# Refining a nanobody against an M48 family peptidase

The surface covered by this nanobody combines a helix, partly hydrophobic and partly charged, with neighbouring loops and the tail of the target chain. The target is an M48 family peptidase from the TACK group of archaea, possibly a single domain of the protein.

Target sequence: MKEIRAVLDELKKELGMERRIRVELREMKVKAASVSIKKGVIRLNRYIVSNSEEKCIRYLILHELAHLKLGSTIHGDEFYKVIYSVMDRNDVEDAERRIVKSLMKLNGLSPF

Starting nanobody: EVQLVESGGGLVQAGGSLRLSCVASGITISDSLLAWYRQPPGNERDWVATIFNRSTYYADSVKGRFTVSRDNAKNTLYLQMNSLEPEDTATYYCWDLYEQIWGQGTLVTVSS

Modelled complex:
């Protein structure tokens, strides 16, 4: 949790966000993370966090922060513009690939 | 009733092309993790391709020849297969993470 809080605070600063945001670890099966825009709560998949490198965790937090910043869960051009303003495209692609592998493994499928 | 139904399989000569479709009913496939797998005759099911958000991932054996895509308006996942080889002969299945369901499969036979 201390490492997750530190990453969150760093990303908030990079995005110019001052809103109070809580982060919770949850048991999830089919999602890597989720967000309540109204409540300002980011939820991270406990399995994914426990089995992922820092870059993947950073991407998950950034992904949900982008939704909070934009006030939308839509993955349109503005969403990706926010993501790429903070993380390099290659790092985003690598992080997403690793998260997809973890979700498939969590659900009993051979990862690629 | 929640279903995935694959279609578009058939017999094709080496070097040919096919487009497979996976039509979802009873669910909405937008923003889900969706995948194509294939099972060659007498072999285990192998991963082919995955689409998640705007990102696509491919097995090395199909990279550059196959393209996975999604049409949210038609609630349909596609696999465009070009430059087909006899080794691509298999029953092709689509899979949806959110509902954790498989389609029934569509047979692709590539003759030399």
């Amino acid at each position: 949790m201390k490492e997750i809080r530190a990453v969150l605070d760093e990303l908030k600063k990079e995005l110019g966000m001052e809103r109070r945001i809580r982060v919770e670890l949850r048991e999830m099966k089919v999602k890597a993370a989720s967000v309540s825009i109204k409540k300002g709560v980011i939820r991270l998949n406990r399995y994914i966090v426990s089995n992922s490198e820092e870059k993947c965790i950073r991407y998950l937090i950034l992904h949900e922060l982008a939704h909070l910043k934009l006030g939308s869960t839509i993955h349109g051009d503005e969403f990706y513009k926010v993501i790429y303003s903070v993380m390099d495209r290659n790092d985003v692609e690598d992080a997403e690939r690793r998260i997809v592998k973890s979700l498939m493994k969590l659900n009993g499928l051979s990862p690629f | 009733e929640v279903q995935l139904v694959e279609s578009g399989g058939g017999l094709v000569q080496a070097g040919g092309s096919l487009r497979l479709s996976c039509v979802a009913s009873g669910i909405t496939i937008s923003d889900s993790l969706l995948a194509w797998y294939r099972q060659p005759p007498g072999n285990e099911r192998d991963w082919v391709a995955t689409i998640f958000n705007r990102s696509t991932y491919y097995a090395d054996s199909v990279k550059g020849r196959f393209t996975v895509s999604r049409d949210n308006a038609k609630n349909t996942l596609y696999l465009q297969m070009n430059s087909l080889e006899p080794e691509d002969t298999a029953t092709y299945y689509c899979w949806d993470l959110y509902e954790q369901i498989w389609g029934q499969g569509t047979l692709v036979t590539v003759s030399s």

Residues are numbered sequentially along each chain, without an antibody numbering scheme. All structures and binding effects here are model predictions, and experiments might show otherwise.

At the start, the binder's CDR2 meets the target's His75, Asp77, Tyr80 and Glu96, while Leu33 of CDR1 rests on the target's Val100. CDR3 lies across the target's Val30, Leu103 and Asn107, and framework residues cover its tail around Leu109 and Phe112. Each trial alters the best design so far, called the baseline, and is compared with it.

## Trial 1: R54D

The binder's Arg54, in CDR2, forms a salt bridge with the target's Asp77 and lies against Gly76 and Tyr80. With R54D, the binder is predicted to hold the target more loosely. No reliable bound arrangement emerges, probably because an attractive charge pair has become a repulsive one. Arg54 stays.

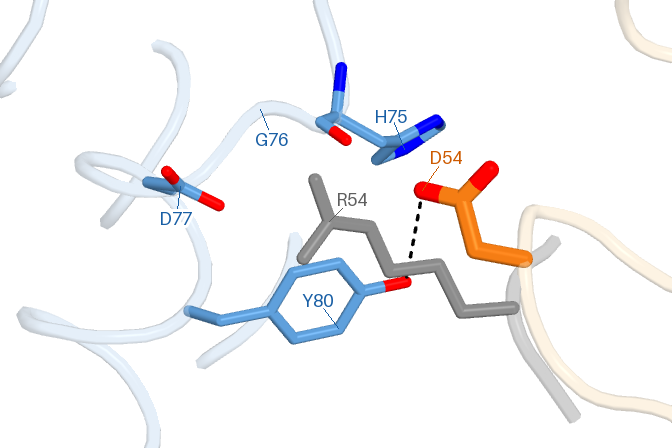
R54D beside the target's His75, Gly76, Asp77 and Tyr80, with the old side chain gray, the new one orange and target residues blue. The close-ups each come from a single predicted structure, whose polar contacts are dashed; the discussion ignores those that don't recur across predictions.

## Trial 2: L33V

L33V shortens the CDR1 side chain that touches the target's Val100. The predicted interaction is essentially undisturbed. Valine still reaches Val100, so a smaller hydrophobic group seems adequate here, but it brings no gain and is not adopted.

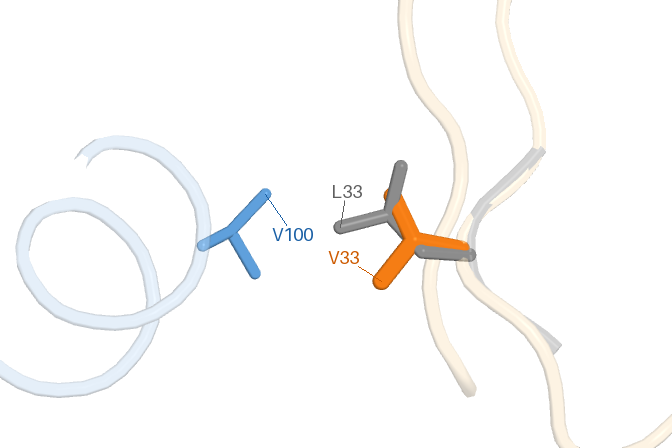
L33V next to the target's Val100.

## Trial 3: L33E

L33E places an acid at the same contact with the target's Val100. This binder is expected to bind far less avidly than the baseline, and its position on the target becomes uncertain. A carboxylate against a nonpolar surface would give up water without gaining a partner, which may explain why valine is tolerated and glutamate is not. Leu33 stays.

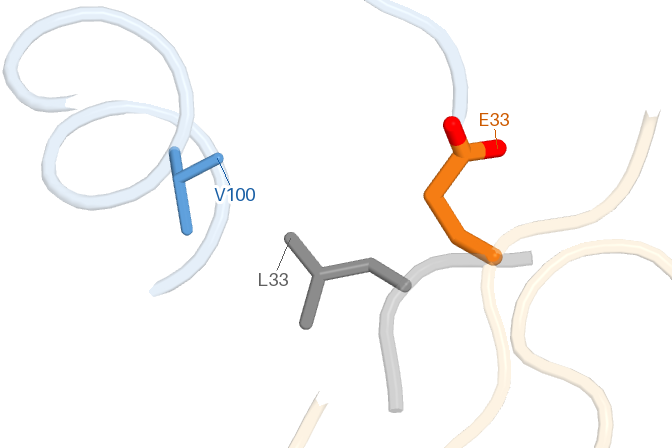
L33E with the target's Val100.

## Trial 4: L97W

The binder's Leu97, in CDR3, sits among the target's Val30, Leu103 and Asn107. L97W substitutes tryptophan, and the computed outcome is a large decline in binding. The variant cannot be placed with confidence. The double ring is probably too bulky for this space between loop and helix, and the change is dropped.

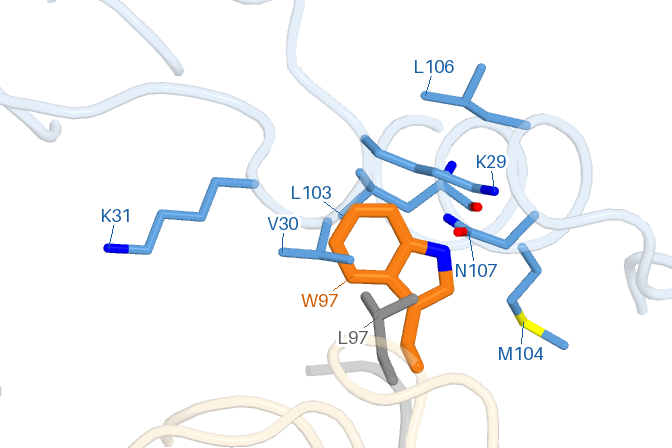
L97W overlaid on the baseline's pose, near the target's Val30, Lys31, Leu103 and Asn107.

## Trial 5: S55N and Y57R

In CDR2, Ser55 and Tyr57 both hydrogen-bond to the target's Glu96, and Tyr57 also leans on the target's Arg97 and Phe112. With S55N and Y57R together, predicted binding is much looser, and no dependable complex results. An arginine might be repelled by the target's Arg97, and asparagine might fit Glu96 less well, but the effects cannot be separated. Neither change is kept.

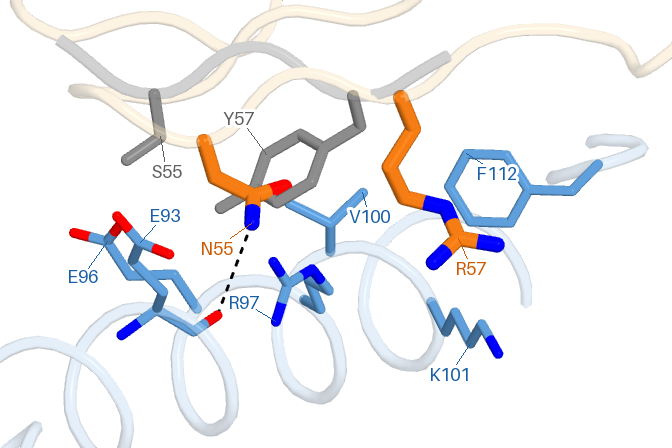
Y57R and S55N near the target's Glu96, Arg97, Val100 and Phe112.

## Trial 6: L97F

L97F puts phenylalanine where the binder's leucine meets the target's Val30, Leu103 and Asn107. The modelled interaction is undermined, though less severely than with tryptophan, and the pose is again uncertain. Both aromatic replacements are hydrophobic, so size or shape is the likelier problem. Leu97 stays.

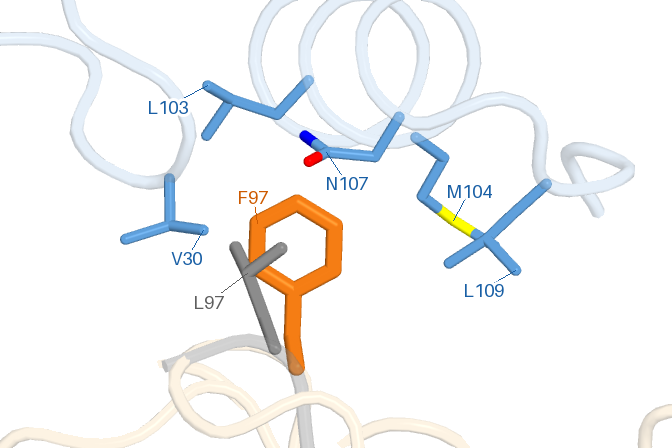
L97F among the target's Val30, Leu103, Met104, Asn107 and Leu109.

## Trial 7: F52S and Y57H

F52S replaces a CDR2 ring that contacts the target's Glu96 and Val100, while Y57H alters the ring beside the target's Glu96, Arg97 and Phe112. The variant is predicted to bind far less avidly than the baseline, and it finds no convincing position. Shrinking both side chains plausibly uncovers too much of the helix, although neither can be blamed alone. The baseline stands.

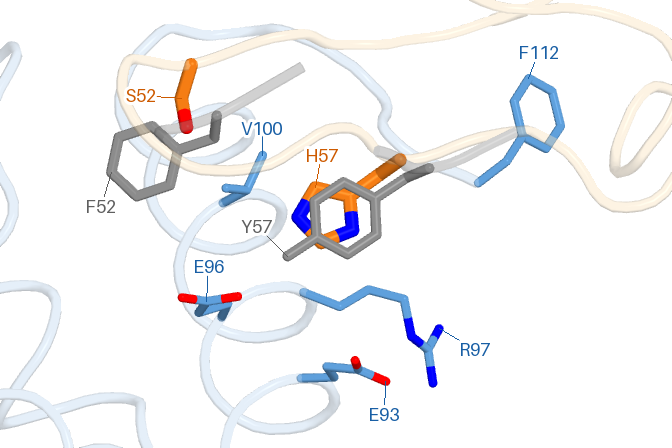
Y57H and F52S alongside the target's Glu96, Arg97, Val100 and Phe112.

## Trial 8: L33I and N53E

The binder's Leu33 touches the target's Val100, and Asn53 in CDR2 rests against the target's His75. L33I and N53E are made together, and the predicted outcome is an improvement.

Ile33 reaches the target's Leu103 as well as Val100. Glu53 accepts hydrogen bonds from the target's His63, His75 and Tyr80, a polar cluster well suited to a carboxylate. These gains apparently outweigh its closeness to the target's like-charged Glu96, along with the loss of the binder's Tyr57 bond to Glu96 and Leu97 contact with Leu103. The trial does not isolate either change, and both enter the baseline.

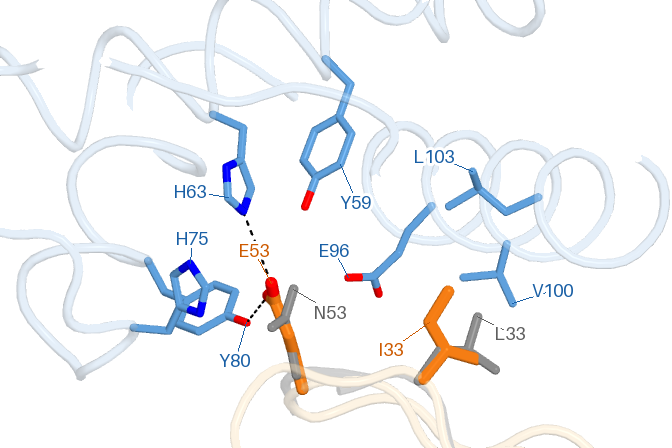
N53E and L33I with the target's His63, His75, Tyr80, Glu96, Val100 and Leu103.

## Trial 9: F52R

F52R replaces the binder's ring against the target's Glu96 and Val100 with a long, basic side chain. The binder is now predicted to grip more tightly. Arg52 keeps the Val100 contact, and the neighbouring Glu53 settles against the target's His63. Positive charge may ease the repulsion between the binder's Glu53 and the target's Glu96, although no salt bridge appears in this model. Arg52 is carried forward.

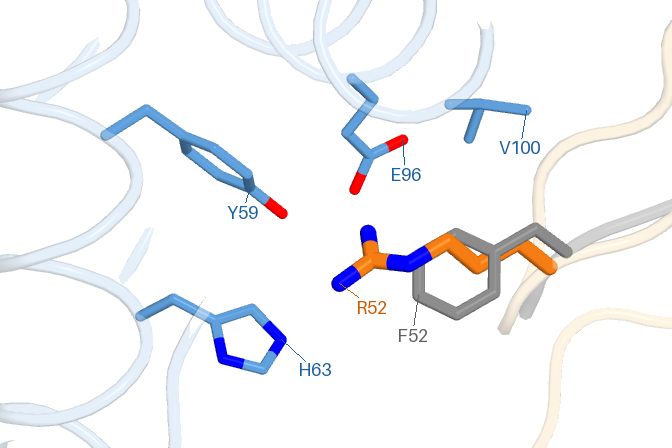
F52R near the target's Tyr59, His63, Glu96 and Val100.

## Trial 10: S55E and Y98A

The binder's Ser55 hydrogen-bonds to the target's Glu96, and Tyr98 in CDR3 covers the target's Val30 and Lys31. With S55E and Y98A, the computed interaction is badly undermined, leaving no trustworthy pose. Glutamate would face another acid, while alanine would leave the loop exposed, and either could contribute. Both changes are discarded.

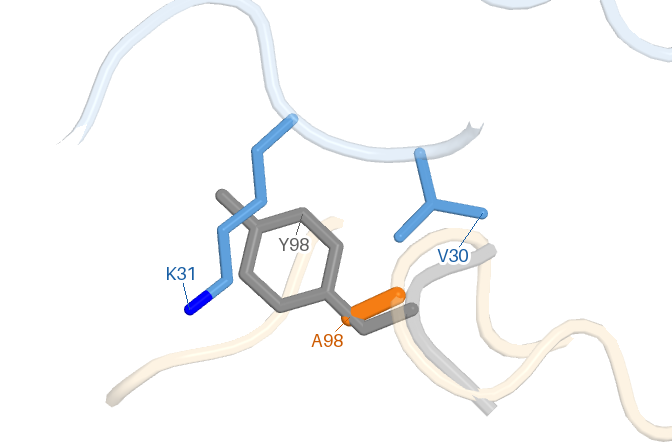
Y98A overlaid on the baseline's pose, beside the target's Val30 and Lys31.

## Trial 11: T50Q and Y57K

The binder's Thr50, in CDR2, only grazes the target's Val100 and Met104, while Tyr57 now lies on the target's Arg97 and Val100. A binder with T50Q and Y57K is expected to bind much less avidly than the baseline. Its placement is unresolved. Lysine removes the ring and brings positive charge toward Arg97, and glutamine may crowd the helix. Their separate effects are unknown, and neither is kept.

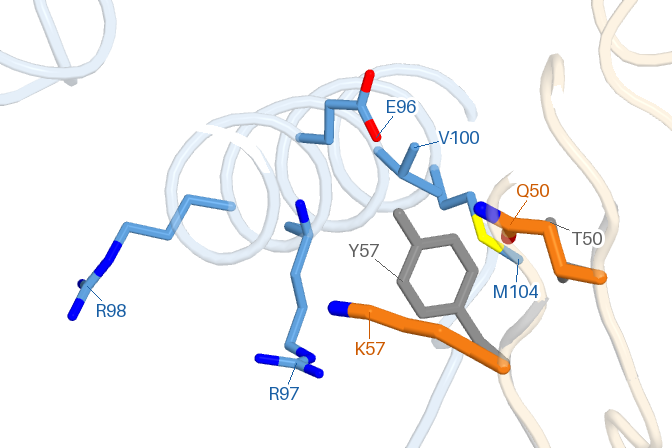
Y57K and T50Q overlaid on the baseline's pose, near the target's Glu96, Arg97, Val100 and Met104.

## Trial 12: I33F

I33F enlarges the CDR1 side chain touching the target's Val100 and Leu103. The predicted outcome is no appreciable change. Phe33 and the framework's Trp47 both reach the target's Met104, and Arg52 forms a salt bridge with the target's Glu96, but Ser55 loses its hydrogen bond to that acid. Gains and losses may cancel, and Ile33 stays in the baseline.

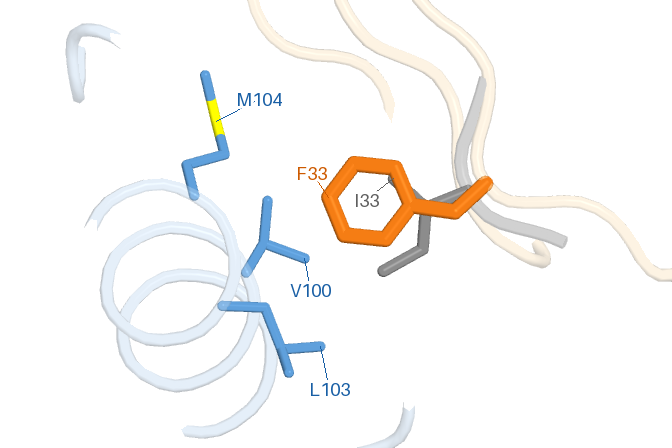
I33F against the target's Val100, Leu103 and Met104.

## Trial 13: E99H

The binder's Glu99, in CDR3, makes no lasting contact with the target. With E99H, predicted binding is tighter. His99 makes no lasting contact either, although the binder's Leu97 now touches the target's Met104. An indirect effect on loop shape or charge is possible, but the contacts offer no clear explanation. His99 joins the baseline.

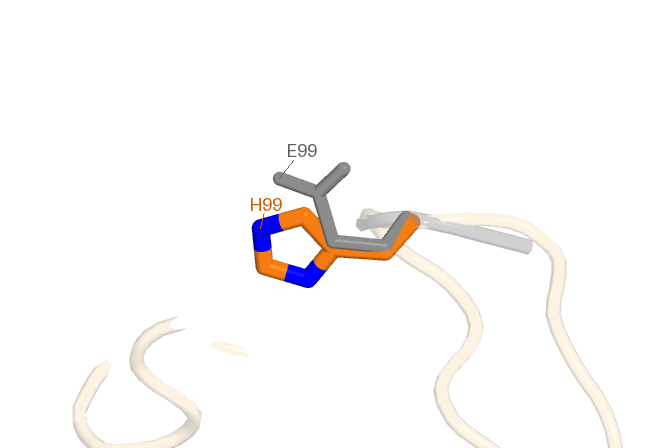
E99H, with no target residue close enough to be drawn.

## Trial 14: R52K and Y57N

In this baseline, Arg52 pairs with the target's Glu96 and touches Val100, while Tyr57 spans the target's Arg97, Val100 and Phe112. With R52K and Y57N, the modelled interaction is undermined.

Lys52 preserves both the salt bridge and the Val100 contact, and Ser55 nestles against Glu96. However, Asn57 has no stable partner, and the binder's Leu97 loses the target's Val30 and Met104. The missing tyrosine ring is the likelier cause, though it is not tested alone. Both changes are dropped.

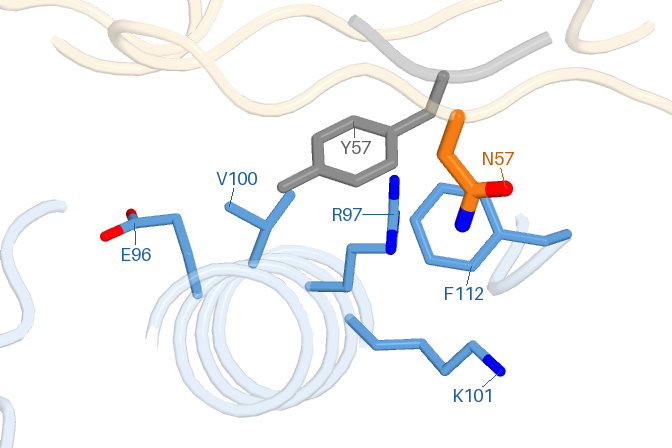
Y57N near the target's Glu96, Arg97, Val100 and Phe112.

## Trial 15: I33L

I33L restores the original leucine where the binder's isoleucine touches the target's Val100 and Leu103. This binder is predicted to bind more avidly than the baseline, so Leu33 is carried forward.

Leu33 and Trp47 both gain the target's Met104, while the binder's Leu97 loses it and Trp102 leaves the target's Leu109. Phenylalanine reached the same residues without benefit, so leucine's advantage may lie in finer details of fit. The result also hints that N53E drove the gain in trial 8, although the background has since changed.

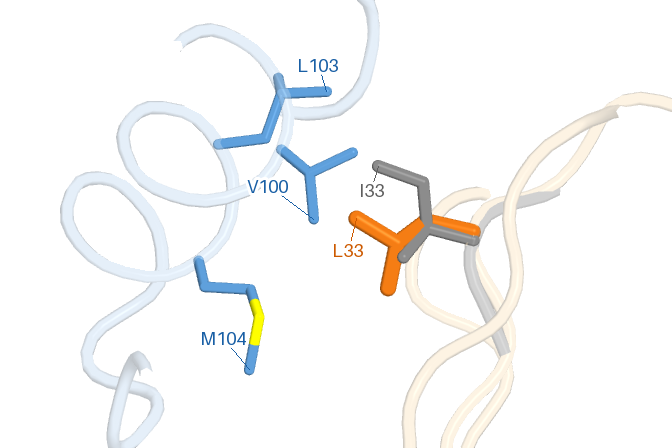
I33L against the target's Val100, Leu103 and Met104.

## Trial 16: Y98V

Y98V replaces the CDR3 ring lying over the target's Val30 and Lys31. The computed outcome is little or no change. Val98 only brushes Val30, suggesting that the ring's contacts are dispensable and casting suspicion on S55E in trial 10, though alanine was never tried alone. With nothing gained, Tyr98 stays.

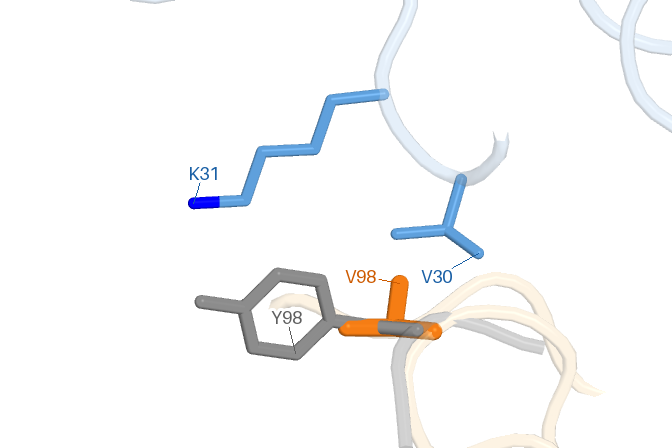
Y98V beside the target's Val30 and Lys31.

## Trial 17: T50D

T50D introduces an acid where the binder's threonine lightly touches the target's Val100 and Met104. Predicted binding is far looser.

Asp50 forms a salt bridge with the target's Arg97, the binder's Arg52 pairs with Glu96, and its Trp102 regains Leu109. Yet hydrophobic contacts disappear: the binder's Leu33, Trp47 and Arg52 lose the target's Leu103, Met104 and Val100, respectively. The charge probably disturbs this nonpolar patch more than the salt bridges can repay. Thr50 stays.

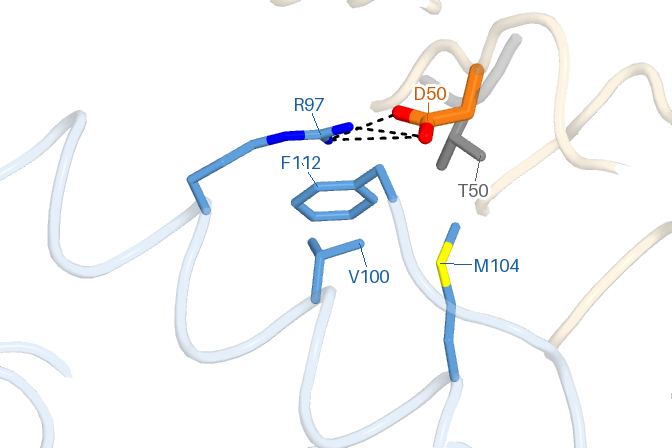
T50D with the target's Arg97, Val100, Met104 and Phe112.

## The resulting design

The best design is that of trial 15, which differs from the start by F52R, N53E and E99H. It is predicted to bind far better than the starting nanobody, with a confidently modelled interface.

Final nanobody: EVQLVESGGGLVQAGGSLRLSCVASGITISDSLLAWYRQPPGNERDWVATIRERSTYYADSVKGRFTVSRDNAKNTLYLQMNSLEPEDTATYYCWDLYHQIWGQGTLVTVSS

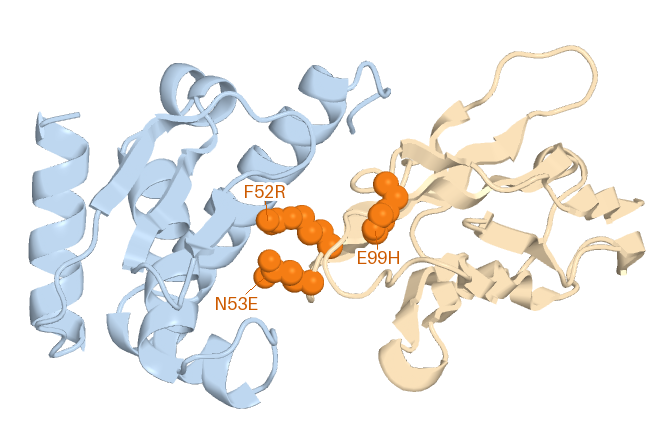
The whole final complex, with the target pale blue, the binder pale orange and side chains that differ from the start as orange spheres.

## What this target wants from a binder

The predictions favor hydrophobic cover over the target's Val100, Leu103 and Met104. Leucine serves best at binder position 33, which also tolerates other nonpolar side chains. Position 97 is stricter, preferring leucine to aromatic rings. Acids at binder positions 33 and 50 are best avoided, even when a salt bridge is available.

In CDR2, the favored pattern is arginine at 52, lying over the target's Val100 near Glu96; glutamate at 53, bonding to the target's His63 and Tyr80; and arginine at 54, pairing with the target's Asp77. Serine at 55 and tyrosine at 57 are worth preserving, since every variant replacing either is predicted to bind worse, though always alongside another change.

Around this core, the binder's Tyr37, Trp47 and Trp95 cover the target's tail, and its Gln100 hydrogen-bonds to the target's Asn107, but none of these is tested. Binder position 98 accepts a smaller hydrophobic residue, and the predictions favor histidine over glutamate at 99 for reasons that remain unclear.